Client: The target is acireductone dioxygenase.

Target sequence: MKSYFYDNESDVISLDYLKEHNVLYFPMDREKENYKEPLETLCKERGYKNRDEVKLSKETPGLEDKLKIFFEEHLHDDEEIRFILDGCGFFDIRDKNDKWVKIKEKKGDLIIVPANMYHRFALDESRNIHAMRLFTDAPKWVPINRY

Starting binder: NLLTPRELFRLRMNQVPREYEGKPMFPSDFPIEYMIFRSKNPGMTRRELEEVYELAEEMAAEFERKQNQ

Backbone model:
Amino acid sequence: MKSYFYDNESDVISLDYLKEHNVLYFPMDREKENYKEPLETLCKERGYKNRDEVKLSKETPGLEDKLKIFFEEHLHDDEEIRFILDGCGFFDIRDKNDKWVKIKEKKGDLIIVPANMYHRFALDESRNIHAMRLFTDAPKWVPINRY
Amino acid sequence: NLLTPRELFRLRMNQVPREYEGKPMFPSDFPIEYMIFRSKNPGMTRRELEEVYELAEEMAAEFERKQNQ
């Protein structure tokens, strides 16, 4: 996982800076059998009781419509948790100064974005991601667009 | 002969599996299609939005159940 300010990729952002914004990172790299136990432990500790999977590729029907929706700046009243199973993507958040922070996610990255933080999602040219999403009791599918 | 937003969404979602033909489809594709539908139909009332969202969740659950048979 690599994070930087949107206008300058060499301006790298630390995990401590993300943590100051309640953006949490858990490396779940590699498919050793033991990685399922850390995931289940995290879910129990944080109350994540449901999960689903999202897969986007060049073969996905209506891909560009889906990407357009995901790139609209929005928030929701529950935290958003993504665990990247394959591929990569960009998760952009607004910091305390309302500046875009770009987070490049790859296989093994688990990221928690706090409730009520404005964010958006994008893919690179590969147009390929397979992610697990984690939820509390009920999924929060109704985002509130900023504009 | 106007269809309600809920009826329009159901009609749309009955066509979506045909577009996937042998490609992976997940229960999460239903609430994602809801977000696209909401974006393309900005004039819906809050009640209509809630009804369409509830339908999307119902269809996702049914889809998941059938995959587990």

Consultant: All structures and binding effects here are computed estimates that only experiments could confirm.

Client: What does F26P/I36R do to the binder?

Consultant: Predicted affinity decreases sharply. The binder's loop residue F26 originally rests against target E53 and K55, while its I36, in helix 2, meets target D65, K66 and I69. The mutant has no reliable pose, and the effects of the two changes cannot be separated.

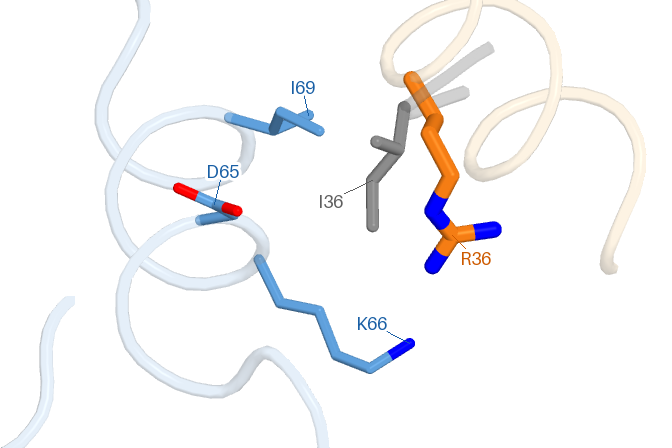
I36R beside target D65, K66 and I69, with the old side chain gray, the new one orange and target residues blue. Dashes in these pictures mark polar contacts in a single prediction; a bond that most other predictions lack is treated as absent in the text.

Client: What about Y20R/K23Y?

Consultant: There is a large decrease in predicted affinity. Y20, in helix 1, touches target P61 and hydrogen-bonds to target K66, and loop residue K23 bonds to the backbone of target E59. Arginine might repel K66, but no dependable pose emerges to check that.

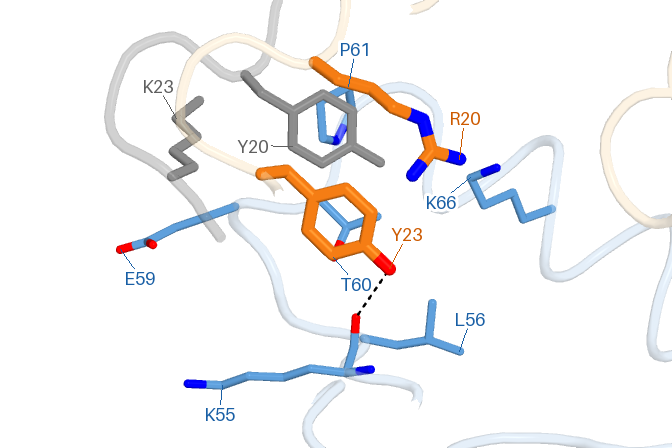
Y20R/K23Y with target K55, E59, P61 and K66.

Client: And F26N?

Consultant: Predicted affinity decreases, so the starting design remains the running best. The binder's placement becomes uncertain. Small, polar asparagine probably cannot replace a ring lying along the side chains of target E53 and K55.

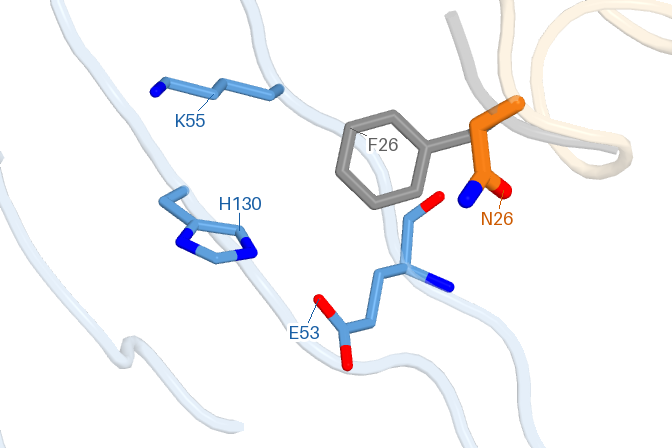
F26N laid onto the earlier pose, near target E53, K55 and H130.

Client: How does P31F fare?

Consultant: Predicted affinity increases, making this mutant the running best. Both residues contact target W141 from helix 2, but phenylalanine plausibly offers the tryptophan a broader surface. Replacing proline may also help the helix.

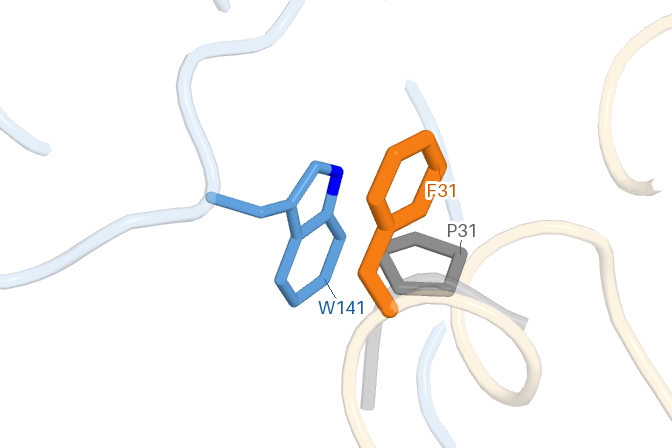
P31F beside target W141.

Client: What happens with K23L?

Consultant: It increases predicted affinity and is carried forward. The loop trades lysine's contacts with target E59 for leucine's with target E53 and K55, while binder F31, Y34 and M35 gain contact with target V142. The benefit may come from this wider resettling.

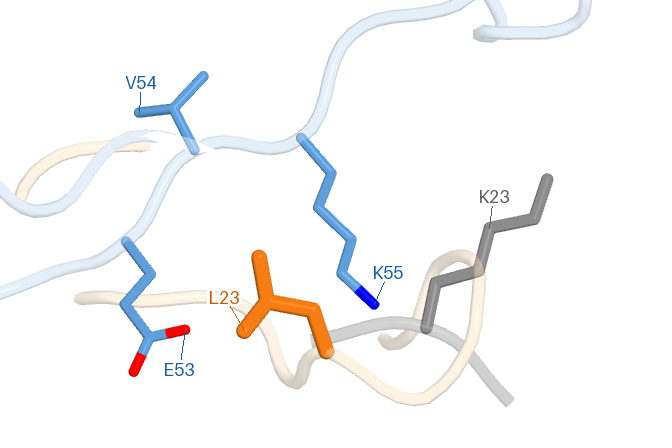
K23L near target E53, V54 and K55, with the old binder laid onto the new pose.

Client: And F31H?

Consultant: Predicted affinity decreases steeply. Histidine still reaches target W141, but both it and binder Y34 lack the earlier contact with target V142. The more polar ring may fit this nonpolar patch less well.

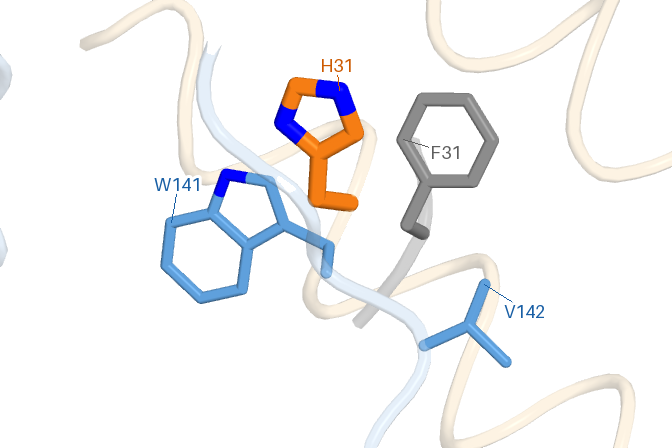
F31H with target W141 and V142.

Client: What does K40M do?

Consultant: It greatly decreases predicted affinity. K40, in helix 2, forms a salt bridge with target D65. Neutral methionine cannot supply that pairing, which may be why the binder finds no convincing placement.

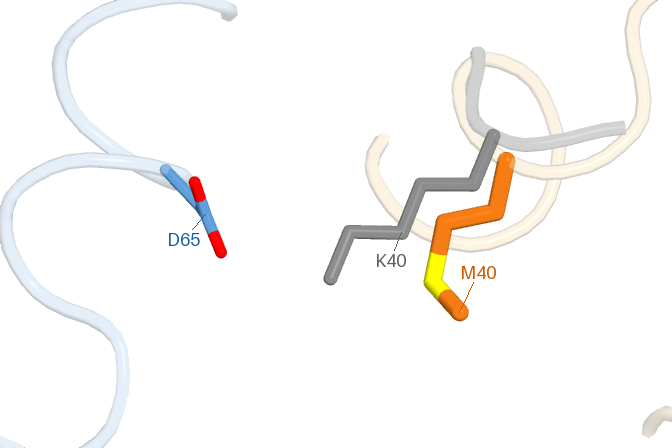
K40M beside target D65.

Client: How about I36F?

Consultant: Predicted affinity decreases markedly, and the pose is unresolved. Isoleucine nestles among target D65, K66 and I69, where a rigid aromatic ring may be too bulky.

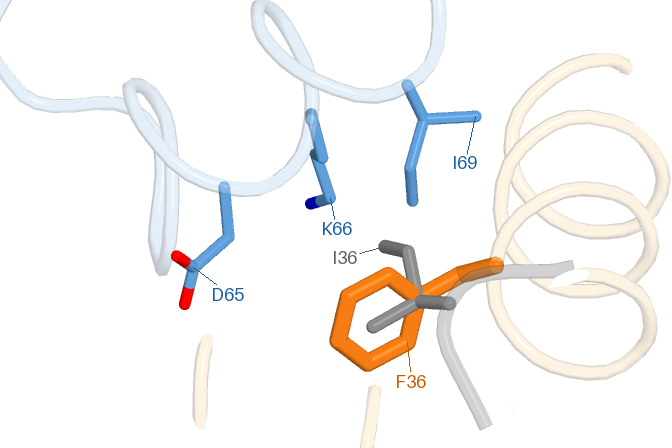
I36F among target D65, K66 and I69.

Client: What comes of Q15E/P17L?

Consultant: An increase in predicted affinity, so both changes join the running best. In helix 1, P17 only grazes target P61, and Q15, E15 and L17 have no lasting target contact. Elsewhere, binder E33 gains a salt bridge to target K66 and binder F26 picks up target K55, while binder F31 and M35 leave target V142. The effect seems indirect and cannot be assigned to either change.

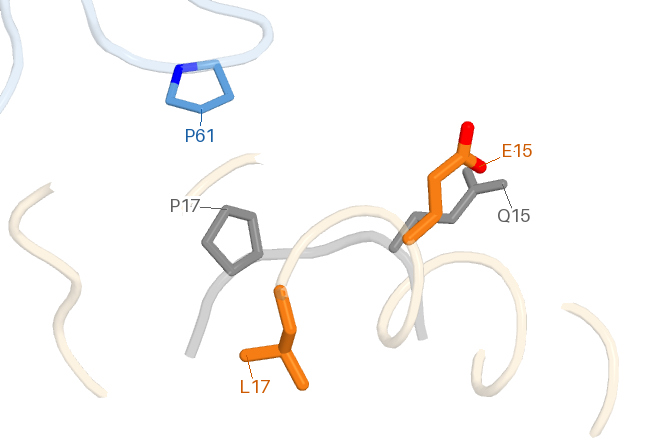
Q15E/P17L with target P61.

Client: And F31S?

Consultant: Predicted affinity is essentially unchanged, and F31 stays. Serine still touches target W141, suggesting that a large ring is dispensable here in the current design.

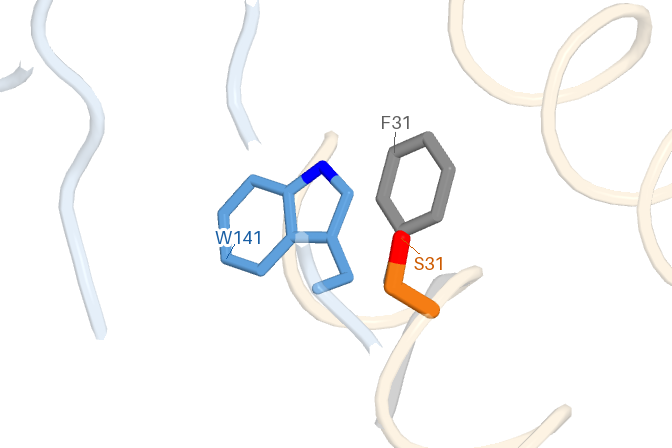
F31S beside target W141.

Client: What about P24D/Y53F?

Consultant: Predicted affinity holds level, so neither is kept. In the loop, aspartate retains proline's contact with target K55 and adds a salt bridge. In helix 3, phenylalanine keeps tyrosine's contact with target V142 but loses W141. The effects could cancel, or both could be small.

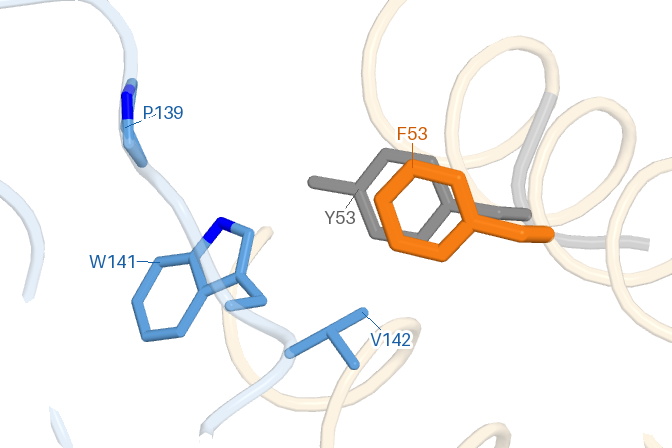
Y53F near target P139, W141 and V142.

Client: How does F26I/F31D do?

Consultant: Predicted affinity decreases heavily, with no trustworthy pose. The rings facing target E53, K55 and W141 disappear together. Branched isoleucine may fit poorly, or aspartate may be costly to bury beside tryptophan.

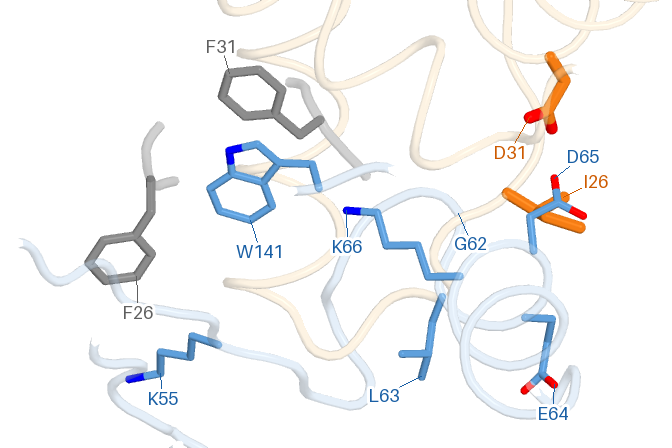
F26I/F31D laid onto the earlier pose, with target K55, K66 and W141.

Client: And F31Q?

Consultant: Predicted affinity stays about the same, as does the running best. Glutamine keeps contact with target W141 and hydrogen-bonds to target R133. Binder A56 and E57 also reach W141 as binder S28 leaves it, without evident net benefit.

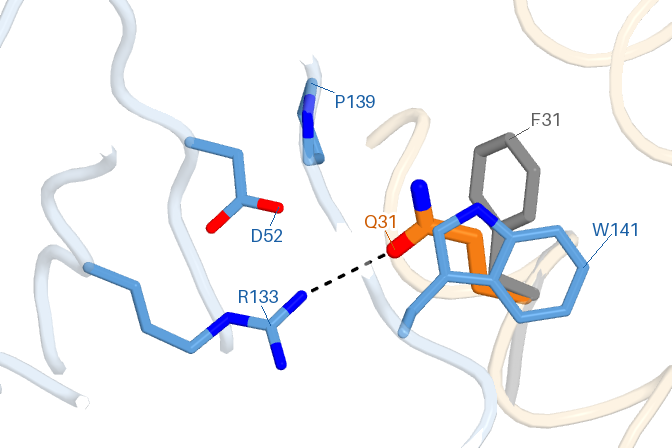
F31Q with target D52, R133, P139 and W141.

Client: What does E19Q/F26Y give?

Consultant: No appreciable shift in predicted affinity, so neither is adopted. Position 19, in helix 1, touches target P61 either way. Tyrosine preserves the ring's contacts with target E53 and K55 and adds a hydrogen bond to target H130, which suggests the ring matters more than the hydroxyl.

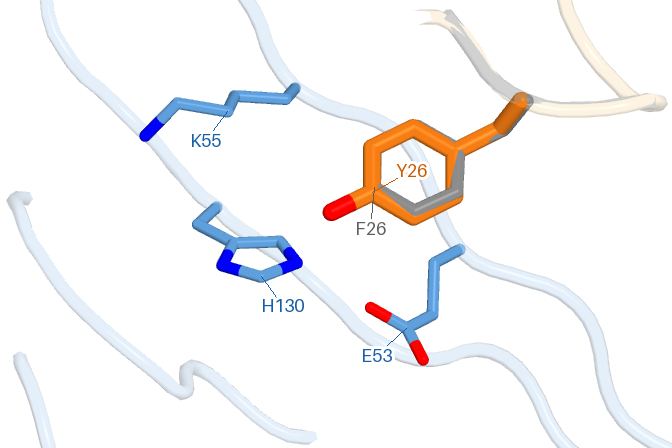
F26Y beside target E53, K55 and H130.

Client: How about I36H/R38L?

Consultant: The decrease in predicted affinity is large. Histidine hydrogen-bonds to target D65 but gives up isoleucine's contacts with K66 and I69, and binder D29 loses its salt bridge to K66. R38, also in helix 2, only brushes target V142 and P143, and leucine has no steady partner. Position 36 seems the likelier cause, though it is not isolated.

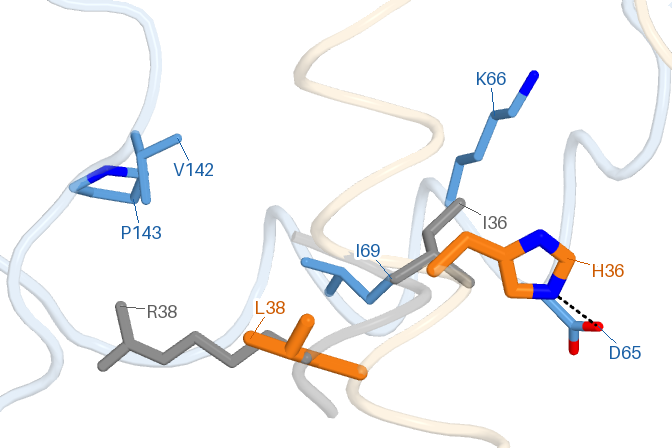
I36H/R38L with target D65, K66, I69, V142 and P143.

Client: And I32R?

Consultant: Predicted affinity decreases sharply, leaving no reliable pose. I32, in helix 2, lies against target K66 and F70. Arginine would probably bury a positive charge next to that lysine.

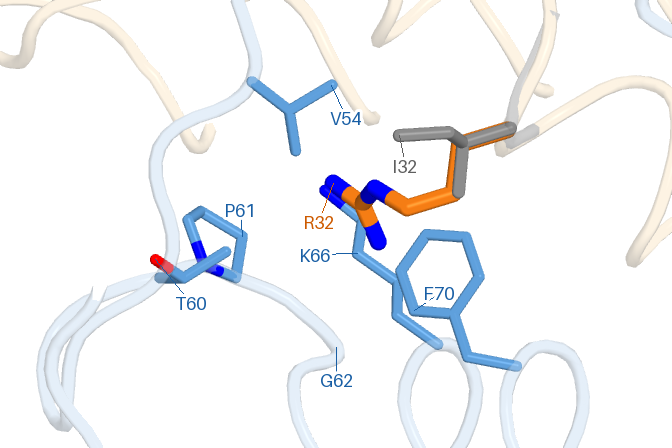
I32R laid onto the earlier pose, near target V54, K66 and F70.

Client: What happens with F26D/I36F?

Consultant: It brings a steep decrease in predicted affinity. Aspartate forms a salt bridge with target K55 but loses E53, while phenylalanine keeps isoleucine's neighbours. The binder shifts, breaking its Y20 hydrogen bond to target K66 and bringing its R12 near that like charge. I36F is already unfavorable alone, so aspartate's share is unclear.

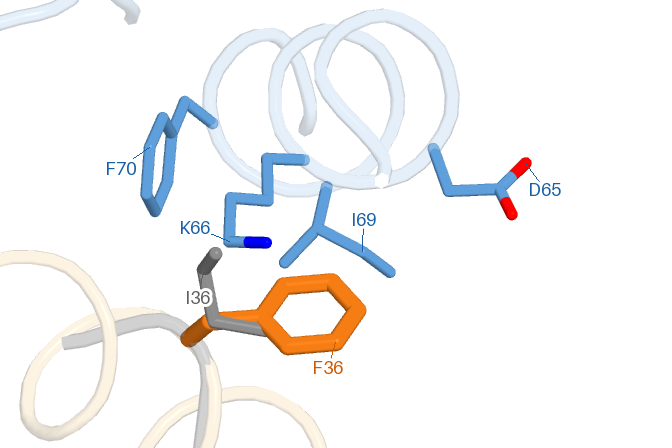
I36F near target D65, K66, I69 and F70, with the old binder laid onto the new pose.

Client: And S28L/I36L?

Consultant: Predicted affinity decreases. S28, in helix 2, hydrogen-bonds to the backbone of target E53 and touches W141, whereas leucine meets target D52, V54 and R133. L36 keeps isoleucine's partners, and binder F26 gains target V54, but binder D29 loses its bridge to target K66. The lost polar pairings may outweigh the extra packing.

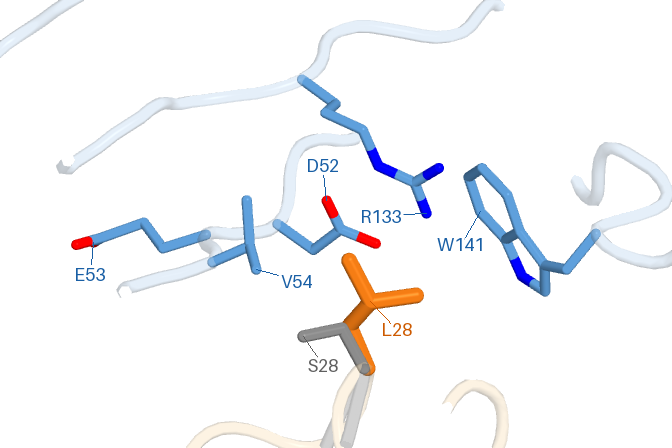
S28L with target D52, E53, V54, R133 and W141.

Client: Which design is best overall?

Consultant: The one carrying Q15E/P17L/K23L/P31F, whose predicted affinity is far above the starting binder's.

Its sequence: NLLTPRELFRLRMNEVLREYEGLPMFPSDFFIEYMIFRSKNPGMTRRELEEVYELAEEMAAEFERKQNQ

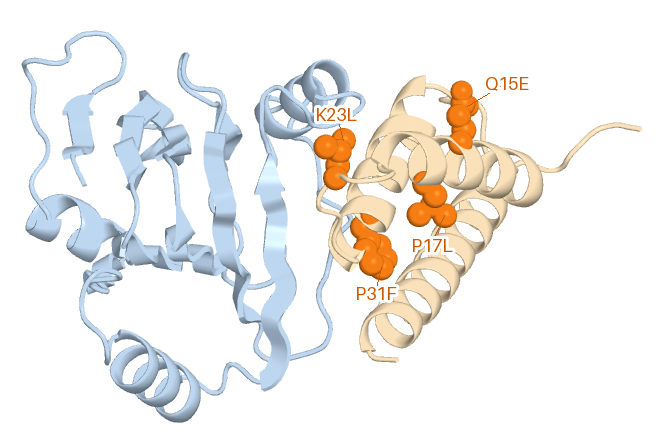
The final complex, with the target pale blue, the binder pale orange and the changed side chains as orange spheres.

Client: What does this target want from a binder?

Consultant: The predictions favor a nonpolar face on helix 2, with binder I32, M35 and I36 covering target K66, I69, F70 and P143. Isoleucine is preferred at 32 and 36, where every mutant bearing a replacement fares worse. Polar partners surround that face: binder K40 pairs with target D65, binder Y20, D29 and E33 with target K66, and binder S28 with the backbone of target E53.

In the binder's loop, they favor leucine at 23, which ends up against target E59 and P61, and an aromatic ring at 26 over target E53 and K55. Binder position 31, facing target W141, is more permissive. Phenylalanine beats proline and histidine, yet serine and glutamine match it in the later design, so hydrophobicity alone does not explain the pattern.

The predictions argue against arginine at 32, bulky rings at 36, losing the ring at 26 and neutralizing K40. An added hydrogen bond or salt bridge is no guarantee of higher predicted affinity, especially when existing packing is lost.